The target is dihydrofolate reductase from Gammaproteobacteria.

Target sequence: MSSKILPSRTTSATLVSRQPLPSKAPPLPAVSLIVAMTPDRVIGRDGDLPWHLSADLKHFKATTMGQPVVMGRKTYDSIGRPLPGRPNIVVTHNSGLRIDGVTVVNSPEQGLEAAGNAAEIFIIGGARLYQTALEQADHLYVTWVLAKVDGDTFFPAVDWSEWRLLQRSAMQFEKNFAFYFAVYRRRRNPVD

Starting minibinder sequence: MLSSVIRYLASRLPDPVRERFADFIRHVLNESSEDSDDESLRFTRREKQVIIRFFIELLRSSQ

This is the structural model for those sequences.
Amino acid sequence: MSSKILPSRTTSATLVSRQPLPSKAPPLPAVSLIVAMTPDRVIGRDGDLPWHLSADLKHFKATTMGQPVVMGRKTYDSIGRPLPGRPNIVVTHNSGLRIDGVTVVNSPEQGLEAAGNAAEIFIIGGARLYQTALEQADHLYVTWVLAKVDGDTFFPAVDWSEWRLLQRSAMQFEKNFAFYFAVYRRRRNPVD
Amino acid sequence: MLSSVIRYLASRLPDPVRERFADFIRHVLNESSEDSDDESLRFTRREKQVIIRFFIELLRSSQ
């Protein structure tokens, strides 16, 4: 880890920042929500997804790899195991819960704190955690599944005027579902 | 042209259905015409046809 002045690097840094000019402290981690949903925001039915899209799973893995993922207990149970290559953080009110390979916390705020100094933190569900985290979110990673599906679990309502589209994939088809990936960033008015 | 078709189809939805999908309708129309000249953010003609088919099927199922 190249760092500022460590004890082993006494000479140059005792009084001043490193050379060249000092870099700023790293910014706070970006908070991102990642979700696959229908146009009317269905994300689940009877505890499961109404679709299975291999391209979406690959997209999810590629997007989140190496970054902390924060989820509720029901989402963890649905996945069934810790996601490899990523710090896994589970938010639950059950203070006695222990899961090997998983950091268990008791509030969404503790979940964000447990993510540490990561560049980006991904909220991966479920609906209650999305609702709580949306107010703090810097990015939304949305898979738009162009379908009408009866569901019982929804992504929270979004004021899209506050969000700018950064990236969009080509439209894809799998198992009779049309879908595409989009990434949004929260606007910083009035600069634009 | 095709954006006008999407707008027309959306206008034909029953009121409860149109309300349920209103944010997406606005979102899709804005994304296809929005902002920076980055053409990669716009739906292609073929992609708009897929969106049109979604709205036709939504209309059909909304009877």

All structures and binding effects described here are predicted by computation; none has been measured in a laboratory.

## Variant 1: R42→N + I51→L

Binder loop residue R42 makes a backbone hydrogen bond to target R168, and I51, in helix 3, rests against target M171. Introduced into the starting design, the pair produces no net change in predicted binding.

N42 keeps the hydrogen bond, which needs no particular side chain, and L51 reaches target L146 as well as M171. Both changes seem tolerated, but the starting design remains the current lead.

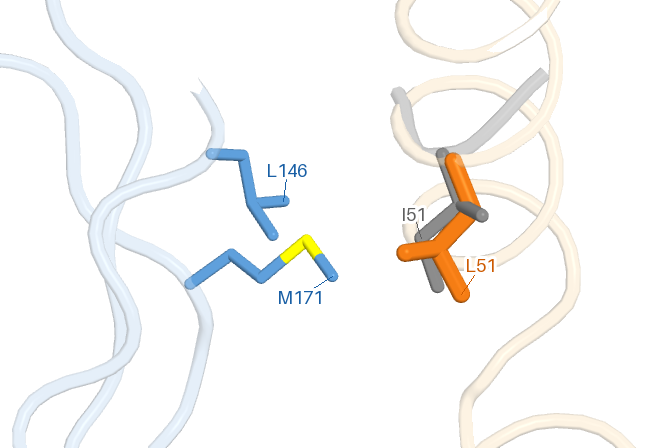
I51→L beside target L146 and M171, with the old side chain gray, the new one orange and target residues blue. Only one of the repeated predictions is pictured each time, with dashes for its possible hydrogen bonds; a bond that most other predictions lack is treated as absent in the text.

## Variant 2: F24→L + E31→K

In binder helix 2, F24 lies against target P39, W144 and L146, while E31 touches target L165 and hydrogen-bonds to Y184. Per the model, these changes probably lower affinity.

The smaller L24 no longer reaches W144, and K31 has no lasting target contact. Either loss could explain the result, which new contacts with target W160 do not offset.

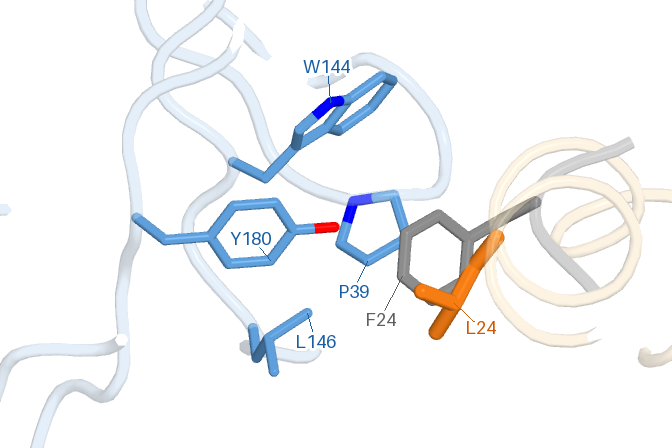
F24→L with target P39, W144, L146 and Y180.

## Variant 3: L41→F + F43→Y + F54→I

Binder loop residue L41 contacts target L165, Q167 and R168, and nearby F43 meets target R168, M171 and Y180. F54, in helix 3, covers target P39, L146 and A147. This variant is predicted to bind far more weakly than the current lead.

The model cannot place it reliably, so its contacts are unknown. Crowding at the loop or removal of the ring at 54 might be responsible.

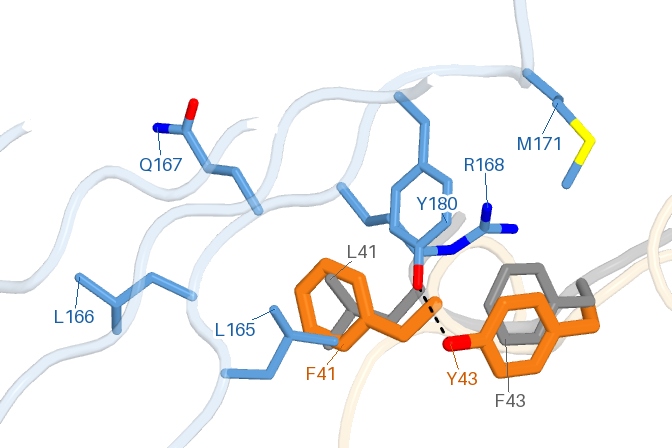
L41→F + F43→Y near target L165, Q167, R168, M171 and Y180.

## Variant 4: F24→E + E34→R + F43→A

Binder F24 and F43 cover the patches around target W144 and M171, respectively, while E34, in helix 2, has no stable contact. In the prediction, the binder with these changes underperforms the current lead by a wide margin.

No dependable bound arrangement emerges. Removing two aromatic rings, and putting a charge in place of one, plausibly costs too much hydrophobic packing.

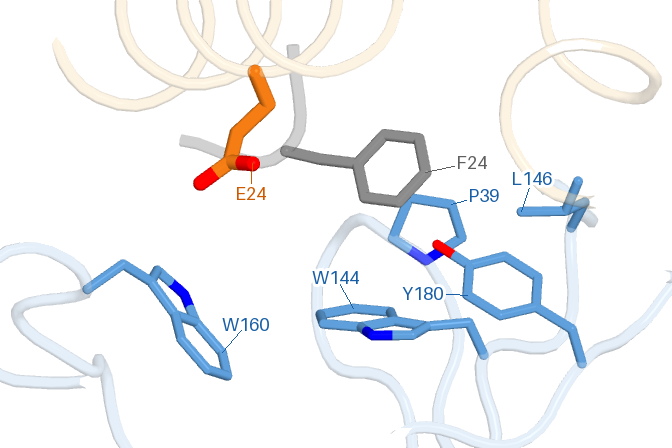
F24→E, overlaid on the earlier design's pose, with target P39, W144, L146, W160 and Y180.

## Variant 5: F21→L + R53→Q

F21, in binder helix 2, leans on target P39 and D40; R53, in helix 3, has no regular partner. The computed outcome against the current lead is negative for binding.

L21 touches the same residues, but binder R20 loses its packing against D40. A ring at 21 may support this patch better, although R53→Q could also contribute.

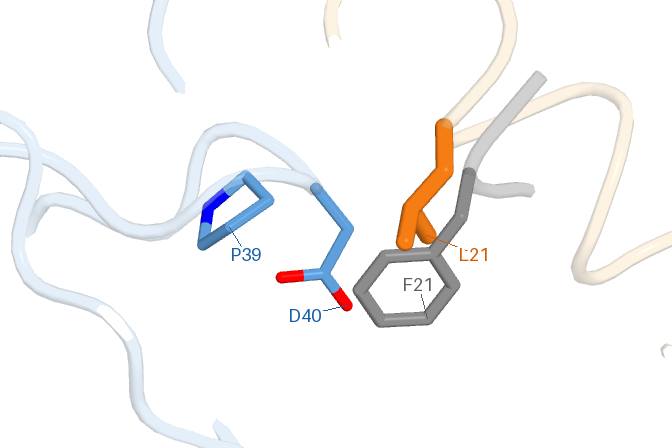
F21→L beside target P39 and D40.

## Variant 6: R26→Q

R26, in binder helix 2, makes no persistent contact with the target. Introduced into the current lead, R26→Q leaves predicted binding about the same.

Q26 only grazes target W160 and S161, probably too lightly to matter, and the change is not kept.

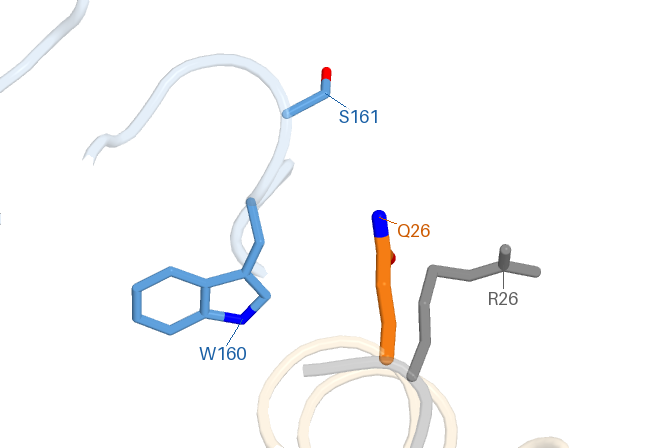
R26→Q near target W160 and S161.

## Variant 7: L41→T + F43→W

Binder L41 touches target L165 and Q167 and makes a backbone hydrogen bond to R168. Binder F43 sits against target R168, M171 and Y180. The model suggests that this pair lowers affinity.

W43 keeps the old ring's partners, but T41 retains only L165. The short, polar threonine may anchor the loop poorly, or the bulkier tryptophan may shift it.

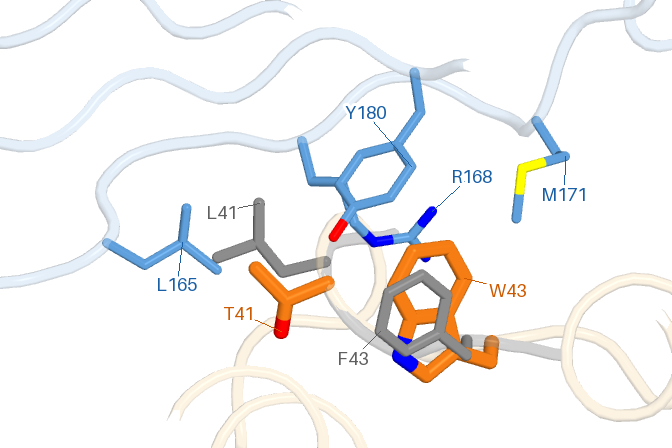
L41→T + F43→W with target L165, R168, M171 and Y180, the old binder overlaid on the new pose.

## Variant 8: D35→N + K48→E

Neither binder D35, in a loop, nor K48, in helix 3, consistently touches the target. The binder with both changes is predicted to outbind the current lead, and takes its place.

N35 merely brushes target L165, and E48 has no stable contact, so the contacts do not explain the gain.

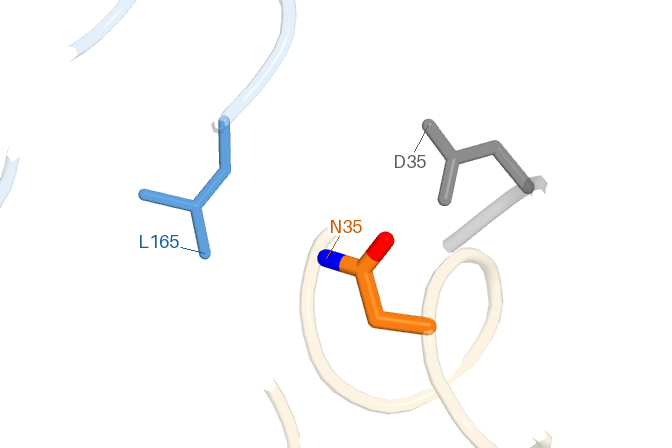
D35→N near target L165, the old binder overlaid on the new pose.

## Variant 9: H27→M

In helix 2 of the current lead, H27 lies against target W160 and Y184 and hydrogen-bonds to the latter. The computed outcome of H27→M is positive for binding, and the change is carried forward.

M27 gives up the hydrogen bond but touches target W144 along with W160 and Y184. A flexible, nonpolar side chain likely fits this aromatic cluster better than polar histidine does.

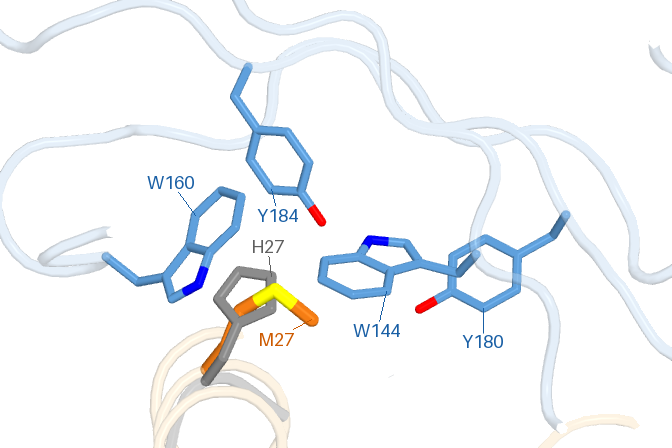
H27→M among target W144, W160, Y180 and Y184.

## Variant 10: F24→E + E31→D + E47→D

Binder F24 covers target P39, W144 and L146, and binder E31 engages target L165 and Y184. E47, in helix 3, forms a salt bridge with target R168 and a hydrogen bond to the M171 backbone. This variant is expected to bind far more weakly than the current lead.

D31 preserves its contacts, but E24 loses L146, and the shorter D47 loses the salt bridge. A charge on a hydrophobic patch and a broken ion pair are both likely costs, though their shares cannot be separated.

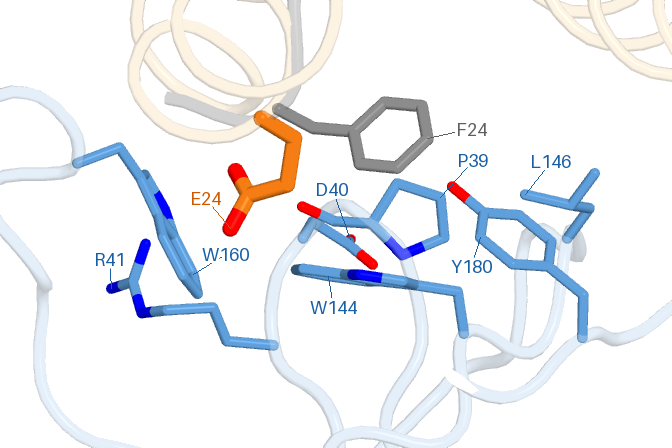
F24→E with nearby target residues, including P39, W144 and L146.

## Variant 11: F21→Y + R26→Q

Binder F21 contacts target P39 and D40, while binder R26 has no steady partner. Together, the changes produce no net shift in modelled binding, so the current lead stands.

Y21 keeps the ring's contacts. Q26 rests on target W160 and hydrogen-bonds to its backbone and to D159. Such bonds may do little more than replace bonds to water.

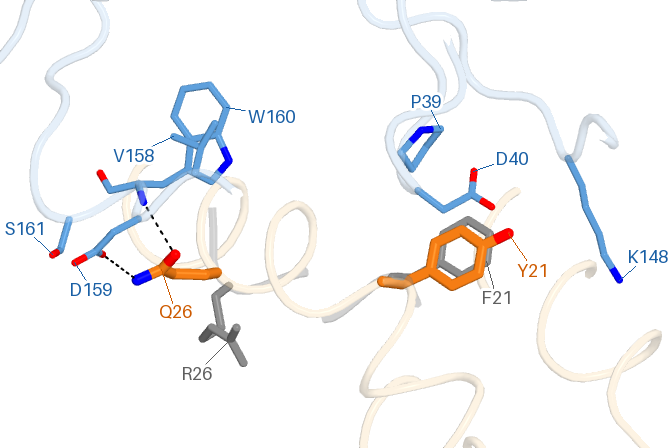
F21→Y + R26→Q with target residues including P39, D40, D159 and W160.

## Variant 12: R26→Q

Binder R26, still without a lasting contact, is now changed alone in the lead carrying M27, N35 and E48. Per the model, this probably does not alter affinity.

Q26 only skims target D159, W160 and S161, suggesting that its hydrogen bonds in variant 11 are easily lost.

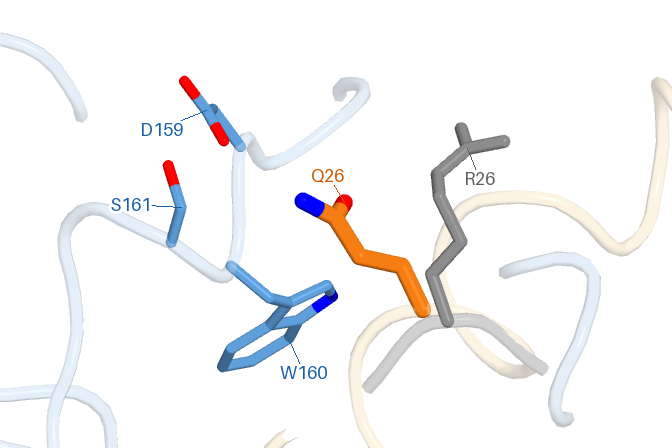
R26→Q near target D159, W160 and S161.

## Variant 13: F21→Y

Here only binder F21, which lies against target P39 and D40, is changed. This variant is predicted to bind about as strongly as the current lead, and is not kept.

Y21 adds a hydrogen bond to target D40, while target K148 gains one from binder S61 and loses contact with binder L58. The ring seems to matter more than the added hydroxyl.

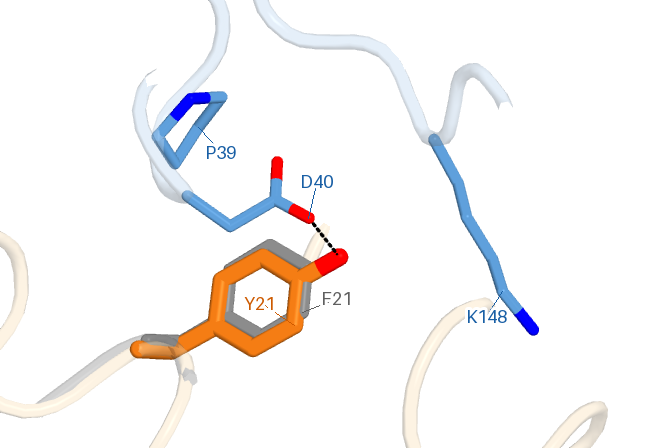
F21→Y with target P39, D40 and K148.

## Variant 14: R20→N + R42→E + E47→Q

R20, in binder helix 2, forms a salt bridge with target D40 but sits near the like-charged K148. Binder R42 and E47 hold target R168 by a backbone hydrogen bond and a salt bridge, respectively. In the model, this variant underperforms the current lead.

E42 keeps the backbone bond, but the neutral N20 and Q47 lose their salt bridges, and binder F43 leaves target Y180. These losses probably outweigh the new contacts, including a bridge from binder E31 to R168.

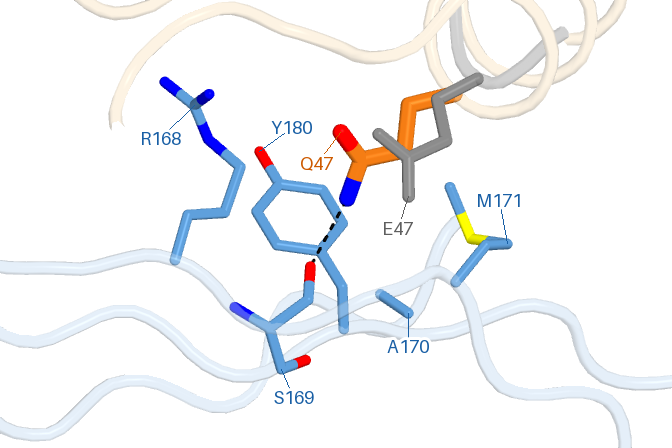
E47→Q with target R168, S169, A170, M171 and Y180, the old binder overlaid on the new pose.

## Variant 15: R26→Q + N30→L + S40→D

Binder R26 and N30, in helix 2, lack stable contacts, and loop residue S40 only brushes target R168. The computed outcome is positive for binding, and this variant becomes the current lead.

Q26 repeats its contacts from variant 11, L30 settles against target W160 and S161, and binder D40 still only brushes R168. Since R26→Q alone is neutral, leucine's nonpolar contact with tryptophan is a plausible source of the gain, but no variant isolates it.

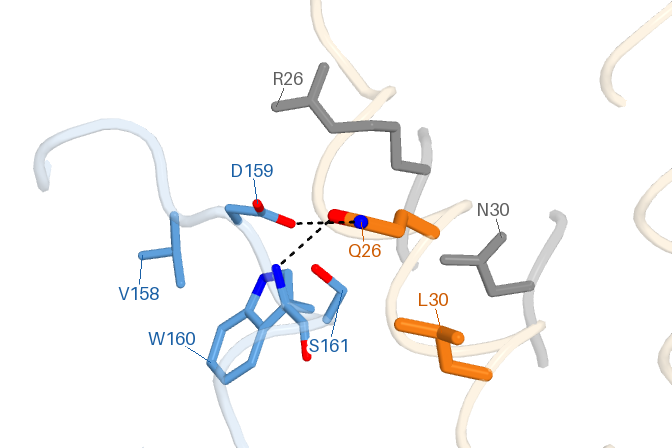
R26→Q + N30→L with target V158, D159, W160 and S161.

## The final design and what the target favors

Variant 15 is the best overall, and is predicted to bind far better than the starting design. It carries R26→Q + H27→M + N30→L + D35→N + S40→D + K48→E.

Final sequence: MLSSVIRYLASRLPDPVRERFADFIQMVLLESSENSDDEDLRFTRREEQVIIRFFIELLRSSQ

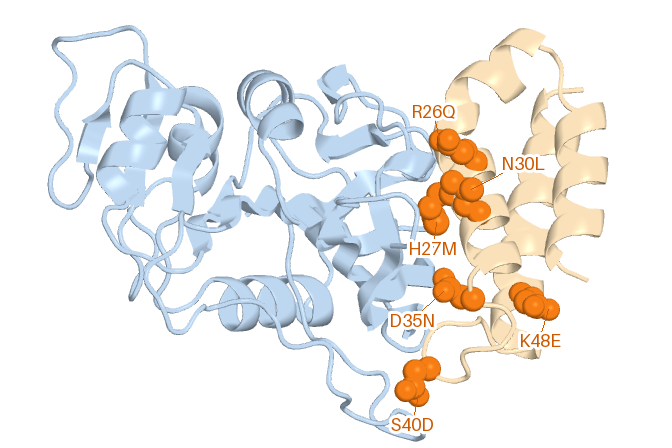
The final complex, with the target pale blue, the binder pale orange and side chains that differ from the start as orange spheres.

The predictions favor a largely hydrophobic interface built on aromatic binder residues: F or Y at 21 against target P39 and D40, F24 and F54 around target P39 and L146, and F43 against target R168 and Y180. The best-isolated gain comes from methionine at binder position 27, beside target W144 and W160, and leucine at 30 may extend that patch.

Around this core, the predictions favor keeping binder L41 against target L165 and Q167, along with the polar pairings of binder R20 with target D40, binder E47 with target R168, and binder E31 with target Y184. Binder position 42 bonds through its backbone and appears more permissive.

The changes to avoid, all judged from combinations, are removing the aromatic rings, placing a charge at binder position 24, reversing the charge at 31, resizing 41 and 43 together, and breaking the salt bridges. Extra hydrogen bonds alone bring no clear predicted gain.